Side-chain preferences of a nanobody at the surface of a Nocardia glutaredoxin domain

The surface covered by the nanobody, on a glutaredoxin domain-containing protein from Nocardia, comprised a strand, the helix that follows it and several nearby loops. It mixed aliphatic and aromatic side chains with glutamates and exposed backbone.

Target sequence: MPSRDVELYMHGTPDHPRTAHSLLACRMLAYHGITYTAYDILTDQPARKRAQTASGVGMWPQVFADSEYLGGTEVLTELLRSGQLRSDRNATQP

Starting nanobody (VHH, 113 residues): QVQLVESGGGLVQPGRSLRLSCAASGYISSLNFMAWYRQAPGKQRELVASITSSGITNYADSVKGRFTISRDNGKNTVYLQMNSLKPEDTAVYYCNVVLSGYWGQGTQVTVSS

A model of the two together, with the target as the first chain:
């Protein structure tokens, strides 16, 4: 089954988010059962540069799916609430 | 099942404005997250602006304050108002239903003296 390759570029790590927006992004992804790869842009400068080049923004966190920049925490929340971004295995589950 | 048609591109002088339109056919545009991307020669396609079904907008830093995305759900149309155009805005502009794989064919915008 195909699934989306979700990446989160954030301040800190999912275990230790360093900003409220990064914390909320992690919590929303976990609550909705989305598997993702996290990058700590405070310590991973290549990841920071890669994300900023692809997105064209200097604000964090940044969410990507299938290598396409989607937005930050507010956009992520809307995509999850609407069901446009969801786990393929759990697409029909409450 | 969704067709997207961009229009409104053209050749303009720096400092001028253009308004792009993306007409969607089908039932998807009023309920979906819509975006404008652009691609300049030799560069990767980049997000310019996006608008959620509830009206939350997002902009690339290079266009904030100059570009405005909007939608008319009654017409299944998304717009990009581009003010104070610069040569670096030169690109093919594409509209897209986010995460759907539905893309338009693009409209060329050229900003040059």
């Amino acid at each position: 089954m195909p699934s989306r390759d979700v990446e989160l570029y954030m301040h800190g790590t999912p275990d230790h988010p360093r900003t409220a927006h990064s914390l909320l992004a992690c919590r929303m992804l976990a609550y909705h059962g989305i598997t993702y790869t996290a990058y700590d842009i405070l310590t991973d400068q290549p990841a920071r540069k890669r994300a900023q080049t692809a997105s064209g923004v200097g604000m964090w966190p940044q969410v990507f799916a299938d290598s396409e920049y989607l937005g930050g925490t507010e956009v992520l929340t809307e995509l999850l609430r609407s069901g446009q971004l969801r786990s393929d295995r759990n697409a029909t589950q409450p | 099942q969704v067709q997207l048609v961009e229009s409104g591109g053209g050749l303009v002088q720096p400092g001028r404005s253009l308004r792009l339109s993306c007409a969607a056919s089908g039932y998807i545009s009023s309920l979906n997250f819509m975006a404008w991307y652009r691609q300049a020669p030799g560069k990767q396609r980049e997000l310019v602006a996006s608008i959620t079904s509830s009206g939350i907008t997002n902009y690339a830093d290079s266009v904030k304050g100059r570009f405005t995305i909007s939608r008319d759900n009654g017409k299944n149309t998304v717009y990009l108002q581009m003010n104070s155009l610069k040569p670096e805005d030169t690109a093919v502009y594409y509209c897209n239903v986010v995460l759907s794989g539905y893309w338009g064919q693009g409209t060329q915008v050229t900003v040059s003296s």

Residues were numbered sequentially along each chain, not by an antibody convention. At the outset, binder F33 in CDR1 lay against target V75 and L79 on the helix, and binder T52, S53 and S54 in CDR2 gathered around target E78. In CDR3, binder L99 reached target R4, L70 and L85. From the framework, binder L47 rested on target Y69, and binder D61 met the target loop from G56 to G58.

Each trial was compared with the baseline, the best design up to that point. All structures and outcomes were computed, and none was tested by experiment.

1. The CDR1 swap N32Q was predicted to be neutral. Binder N32 had only grazed target Q84, whereas the longer glutamine packed against it. Extending the amide thus added contact without evident benefit, and the starting design remained the baseline.

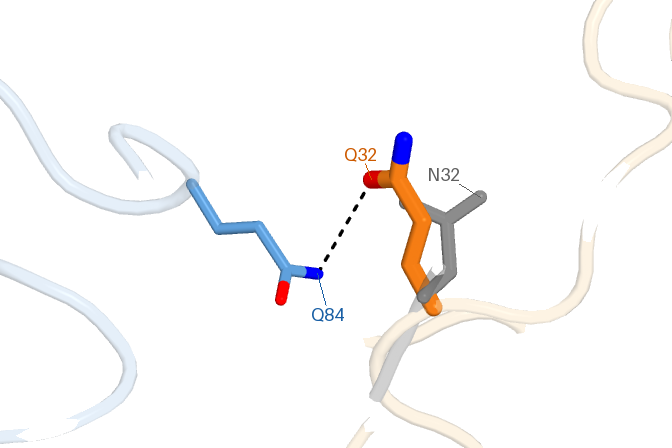
N32Q beside target Q84, with the old side chain in gray, the new one in orange and target residues in blue, as in all the close-ups. Here and below, any dashes link polar atoms that lie close in one sampled model; some don't hold up in repeat predictions, and the text doesn't count them.

2. S53E + L99P was predicted to diminish binding severely, and no reliable pose emerged. Binder S53 had hydrogen-bonded to target E78, which a glutamate might repel. Binder L99 had packed against target R4, L70 and L85 and made a backbone hydrogen bond to R4; proline lacks both its reach and its backbone NH. Either swap could have been responsible, and neither was kept.

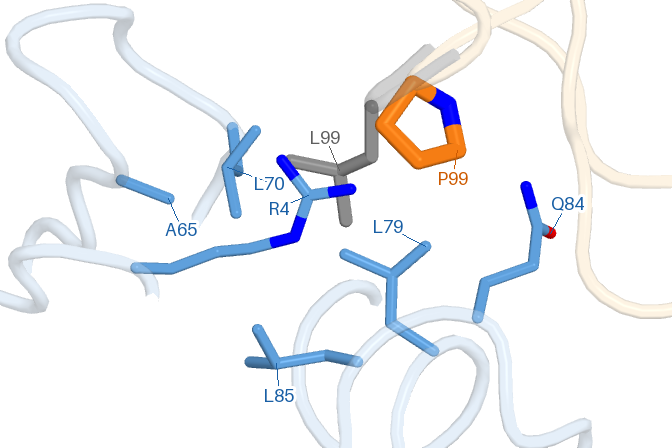
L99P overlaid on the earlier pose, near target R4, L70, L79 and Q84.

3. S53L, in CDR2, was predicted to boost binding and became the baseline. Leucine gave up the serine's hydrogen bond to target E78 and scarcely touched that residue. Elsewhere, binder N32 gained packing on target Q84 and binder I56 on target E78, while binder L99 lost target L85. The serine's bond was evidently dispensable, and the benefit may have come from the neighbours settling differently.

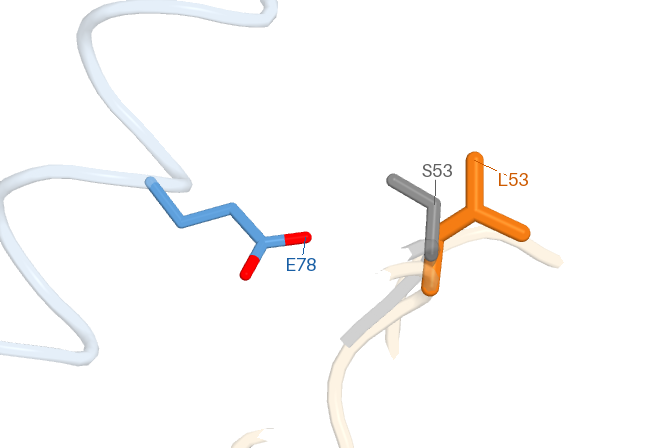
S53L beside target E78.

4. The adjacent swap T52D was predicted to be highly deleterious and was discarded. Binder T52 had packed against target V75 and E78 and hydrogen-bonded to E78, a dual role suited to its methyl and hydroxyl groups. Aspartate, for which no dependable pose was found, probably failed in both roles, offering little nonpolar surface and placing one carboxylate beside another.

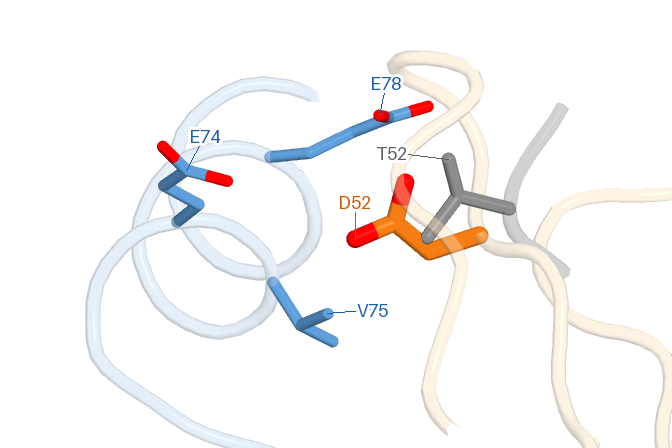
T52D overlaid on the earlier pose, with target E74, V75 and E78.

5. With F33W + N58Y, the nanobody was expected to be a much weaker binder. Binder F33 had covered a hydrophobic patch formed by target L70, V75 and L79, and binder N58, in CDR2, had lightly brushed target Y69, L70 and G71. The variant could not be placed with confidence and was dropped. Crowding by the larger rings was plausible, although their effects could not be separated.

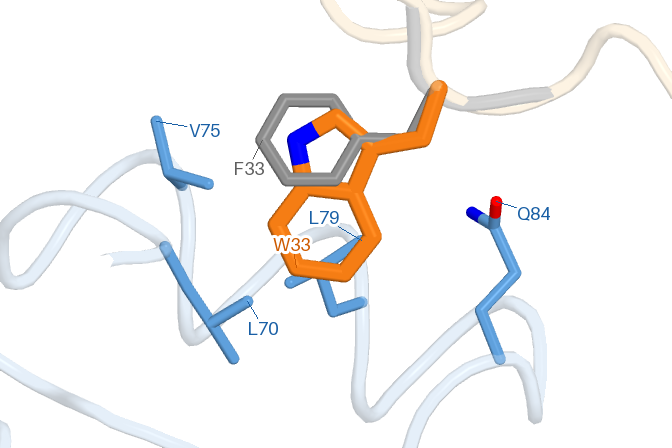
F33W overlaid on the earlier pose, facing target L70, V75 and L79.

6. F33Y + I56F was predicted to be harmful, so the baseline stood. Binder Y33 retained target V75 and L79 and formed hydrogen bonds involving the target L70 backbone and Q84, but no longer packed on L70. Binder F56 kept target E74 while exchanging E78 for V75, and binder N32 lost its packing on target Q84. The new polar contacts apparently did not repay the altered packing, though neither swap could be blamed individually.

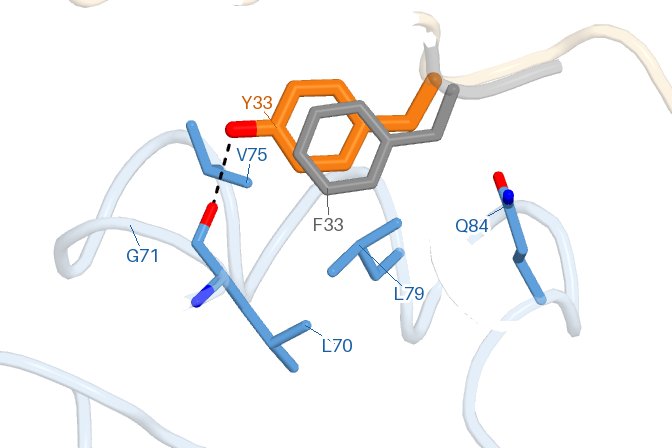
F33Y among target L70, G71, V75, L79 and Q84.

7. L53H + L99W was predicted to diminish binding sharply and was set aside. Binder L53 had made little contact, whereas binder L99 had packed on target R4 and L70, with backbone hydrogen bonds to target R4 and E68. No trustworthy pose was obtained. Tryptophan may have been too bulky for the leucine's place, but a contribution from histidine could not be excluded.

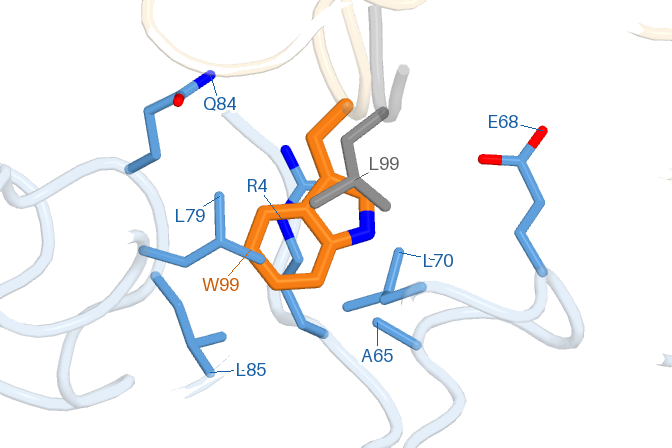
L99W with target R4, E68, L70, L79 and Q84.

8. Made alone, L99E was predicted to be strongly deleterious, and leucine was retained. The variant had no credible pose, even though target R4 might have seemed a natural partner for glutamate. The likely difficulty was that a charged group had replaced a nonpolar contact with target L70, in a spot also close to the acidic target E68.

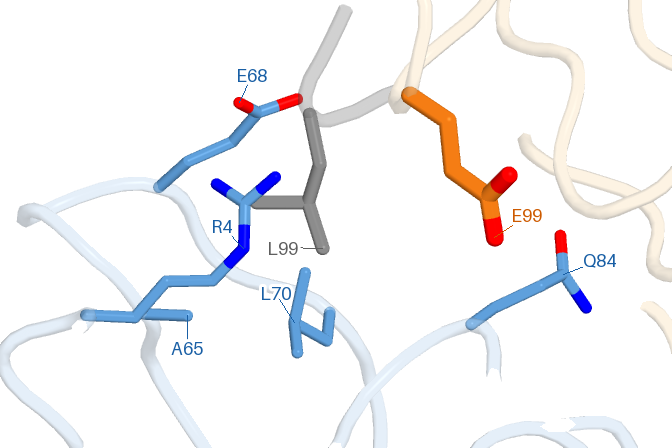
L99E overlaid on the earlier pose, near target R4, E68 and L70.

9. N58D was predicted to be very harmful and was not carried forward. Binder N58 had only skimmed target Y69, L70 and G71, yet the similarly shaped aspartate left the complex without a reliable pose. Such light contacts did not explain so large an effect, although a negative charge might have been costly beside the strand's backbone carbonyls.

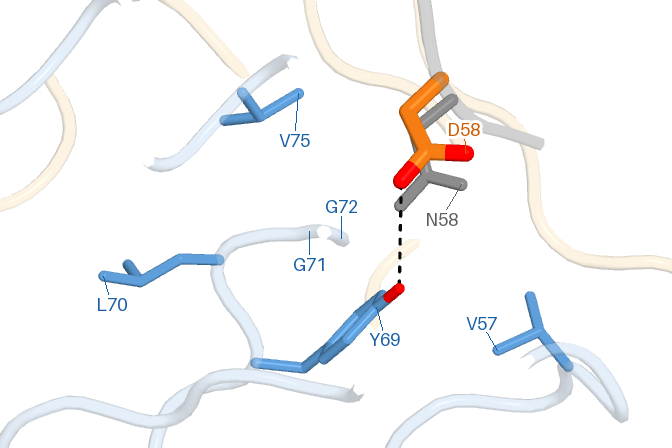
N58D beside target Y69, L70, G71 and V75.

10. V98K, in CDR3, was predicted to boost binding greatly and gave a new baseline. Binder V98 had hardly reached target E68 and L70. Lysine packed on L70 and hydrogen-bonded to the backbone of target Y69, while binder L99 gained packing on target Q84. A long side chain ending in a hydrogen-bond donor appeared well suited to the strand, and its positive charge may also have complemented E68.

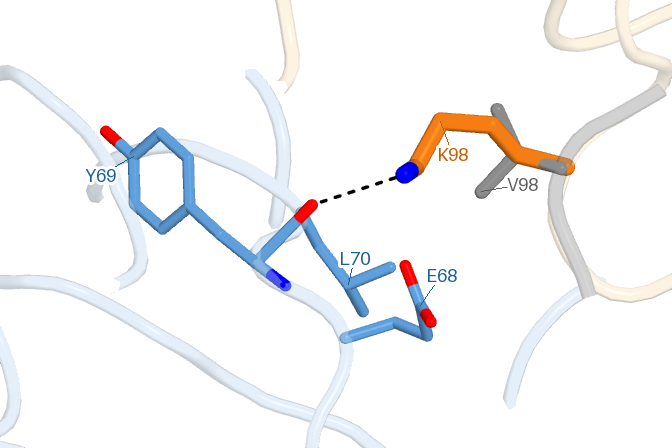
V98K alongside target E68, Y69 and L70.

11. The L99Q variant was expected to be a far weaker binder and was rejected. In the baseline, binder L99 now packed against target R4, L70, L79 and Q84, whereas the glutamine variant had no convincing pose. Because glutamine is uncharged, this suggested that the earlier loss with glutamate reflected more than charge, and that the site needed leucine's nonpolar, branched tip.

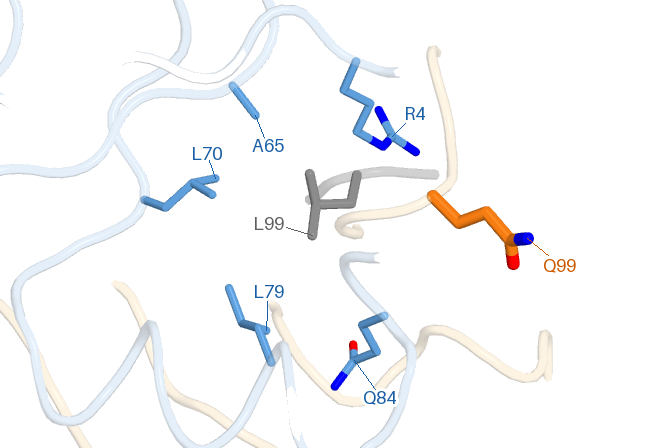
L99Q overlaid on the earlier pose, among target R4, L70, L79 and Q84.

12. L99D was predicted to be severely deleterious, leaving the baseline unchanged. Aspartate branches at the same carbon as leucine but would present charged oxygens to target L70 and L79. The lack of a dependable pose again pointed to hydrophobic packing, which a rough match in shape could not replace.

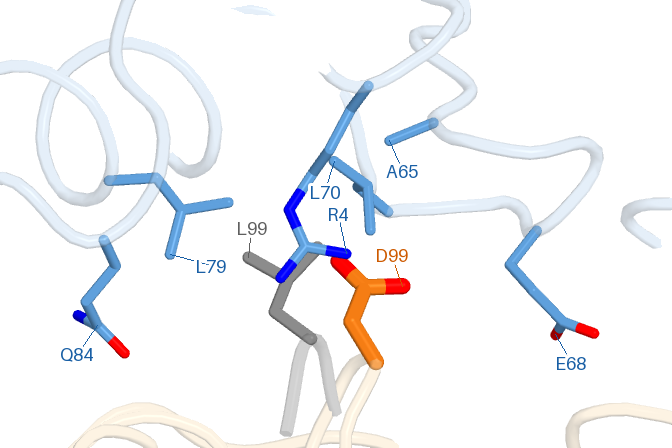
L99D overlaid on the earlier pose, with target R4, E68, L70 and L79.

13. F33L + Y59I was predicted to be beneficial, and both swaps entered the baseline. Binder L33 covered target L70, V75 and L79 as phenylalanine had, and binder I59, in CDR2, touched target V57 as faintly as tyrosine had. Binder Y37 lost a hydrogen bond to target E68, binder K98 its packing on target L70, and binder L99 its packing on target Q84. These contacts did not account for the gain, but showed that the patch could be covered without an aromatic ring.

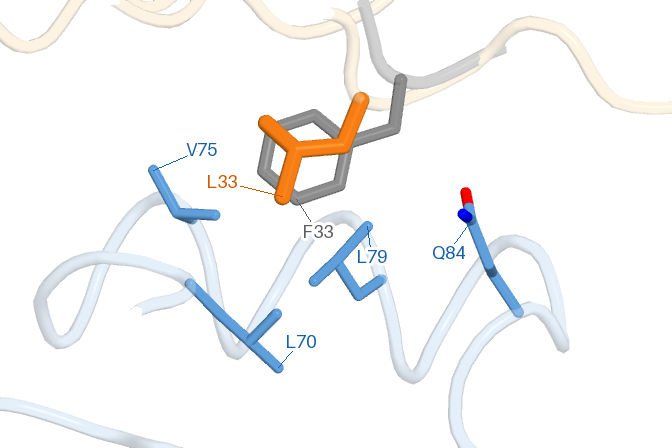
F33L facing target L70, V75 and L79.

14. N32V + N58I was predicted to be helpful and was adopted as the baseline. Both asparagines had made only glancing contacts. Binder V32 now packed on target S82 and Q84, and binder I58 on target Y69, G71 and V75. Binder L99 also gained packing on target L79 and Q84, while binder I56 lost target V75. The branched nonpolar side chains probably filled loose parts of the interface, although the credit belonged to the pair.

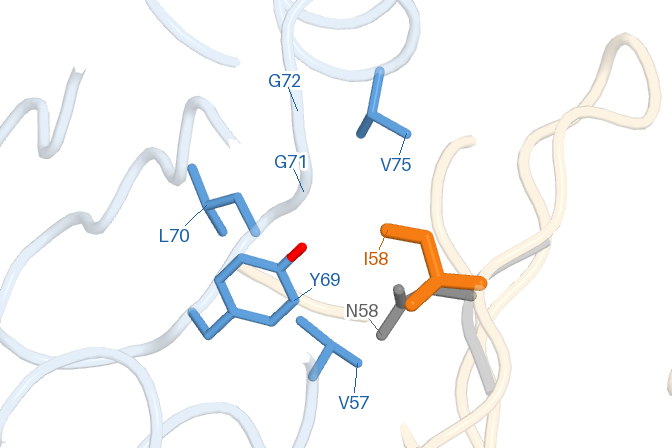
N58I beside target Y69, G71 and V75.

15. I56W + L99Y was predicted to diminish binding drastically, and neither swap was kept. Binder I56 had rested on target E74, and binder L99 had fitted among target R4, L70, L79 and Q84. The variant yielded no reliable pose. This was consistent with a poor fit for large rings at position 99, but the tryptophan at position 56 could also have contributed.

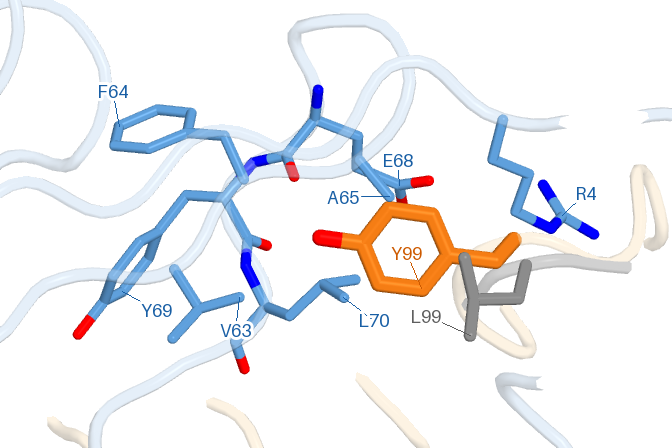
L99Y overlaid on the earlier pose, near target R4, A65, E68 and L70.

16. L33P + K98N was expected to give a much weaker binder and was discarded. Binder L33 had covered the hydrophobic patch, while binder K98 had packed on target E68 and hydrogen-bonded to the target Y69 backbone. No credible pose remained. Proline could have distorted the backbone, and asparagine may have been too short to reach the strand.

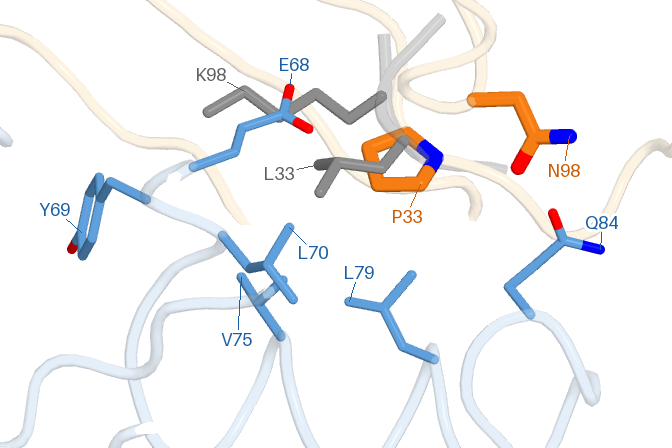
L33P + K98N overlaid on the earlier pose, with target E68, Y69, L70, V75 and L79.

17. L33V was predicted to be harmless, though without advantage, so leucine stayed. The shorter valine kept target L79 but relinquished L70 and V75, while binder V32 gained packing on L79. That neighbouring contact may have compensated, and position 33 evidently tolerated a smaller aliphatic residue.

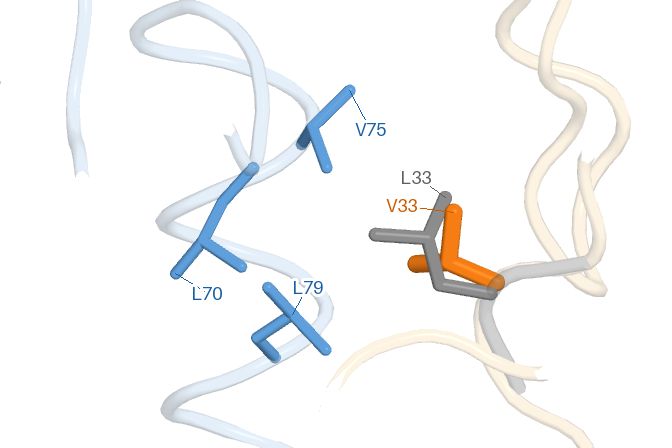
L33V opposite target L70, V75 and L79.

18. On its own, K98N was predicted to be highly harmful, and lysine was retained. The packing on target E68 and the hydrogen bond to the target Y69 backbone disappeared, leaving binder N98 just brushing target Q84. The pose shifted, and binder V32 lost target S82. This swap could therefore have sufficed for the loss in trial 16. Asparagine, like the original valine, lacked lysine's reach and charge, which probably helped to fix the binder's orientation.

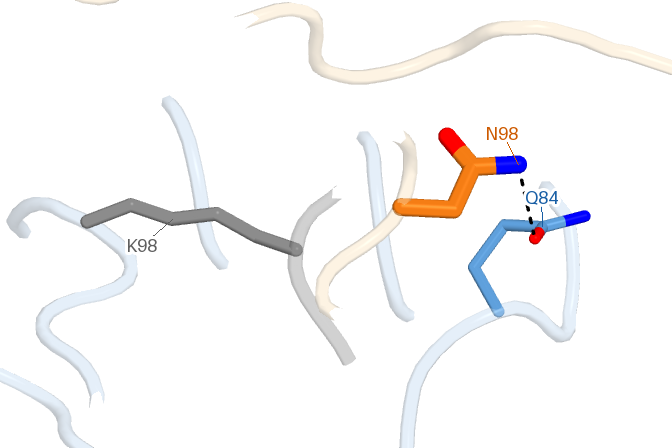
K98N near target Q84, with the old binder overlaid on the new pose.

The best design overall came from trial 14 and carried N32V + F33L + S53L + N58I + Y59I + V98K. Its interface was modelled with confidence, and it was expected to be a far stronger binder than the starting nanobody.

Final sequence: QVQLVESGGGLVQPGRSLRLSCAASGYISSLVLMAWYRQAPGKQRELVASITLSGITIIADSVKGRFTISRDNGKNTVYLQMNSLKPEDTAVYYCNVKLSGYWGQGTQVTVSS

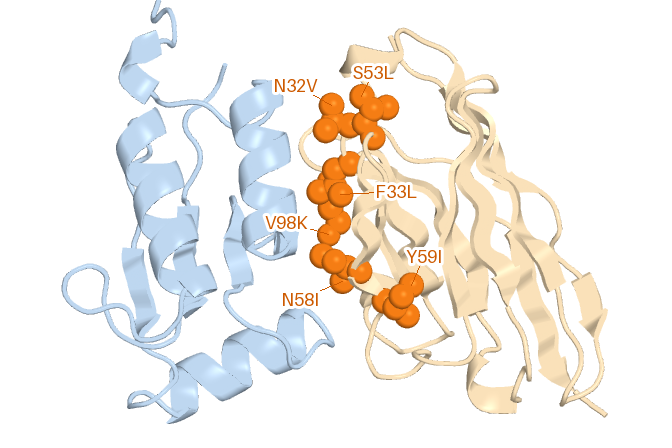
The final complex, with the target in pale blue, the binder in pale orange and the side chains that differ from the start as orange spheres.

Taken together, the predictions favored aliphatic packing over target L70, V75 and L79, flanked by well-placed hydrogen bonds. In CDR3, they favored a long, positively charged lysine at binder position 98, reaching target E68 and the Y69 backbone, and leucine at position 99, among target R4, L70, L79 and Q84. Leucine or valine served at binder position 33, and valine at 32 with isoleucine at 58 was favored as a pair. Target E78 was well met by binder T52 and S54, with leucine preferred to serine between them. The framework contacts of binder L47 and D61 were present in both the starting and final designs but were never varied.

The predictions argued against aspartate at binder positions 52 and 58, asparagine at 98, and polar or acidic residues at 99. Designs introducing aromatic residues or proline also fared worse, although those swaps always came in pairs and so gave weaker evidence about any single position.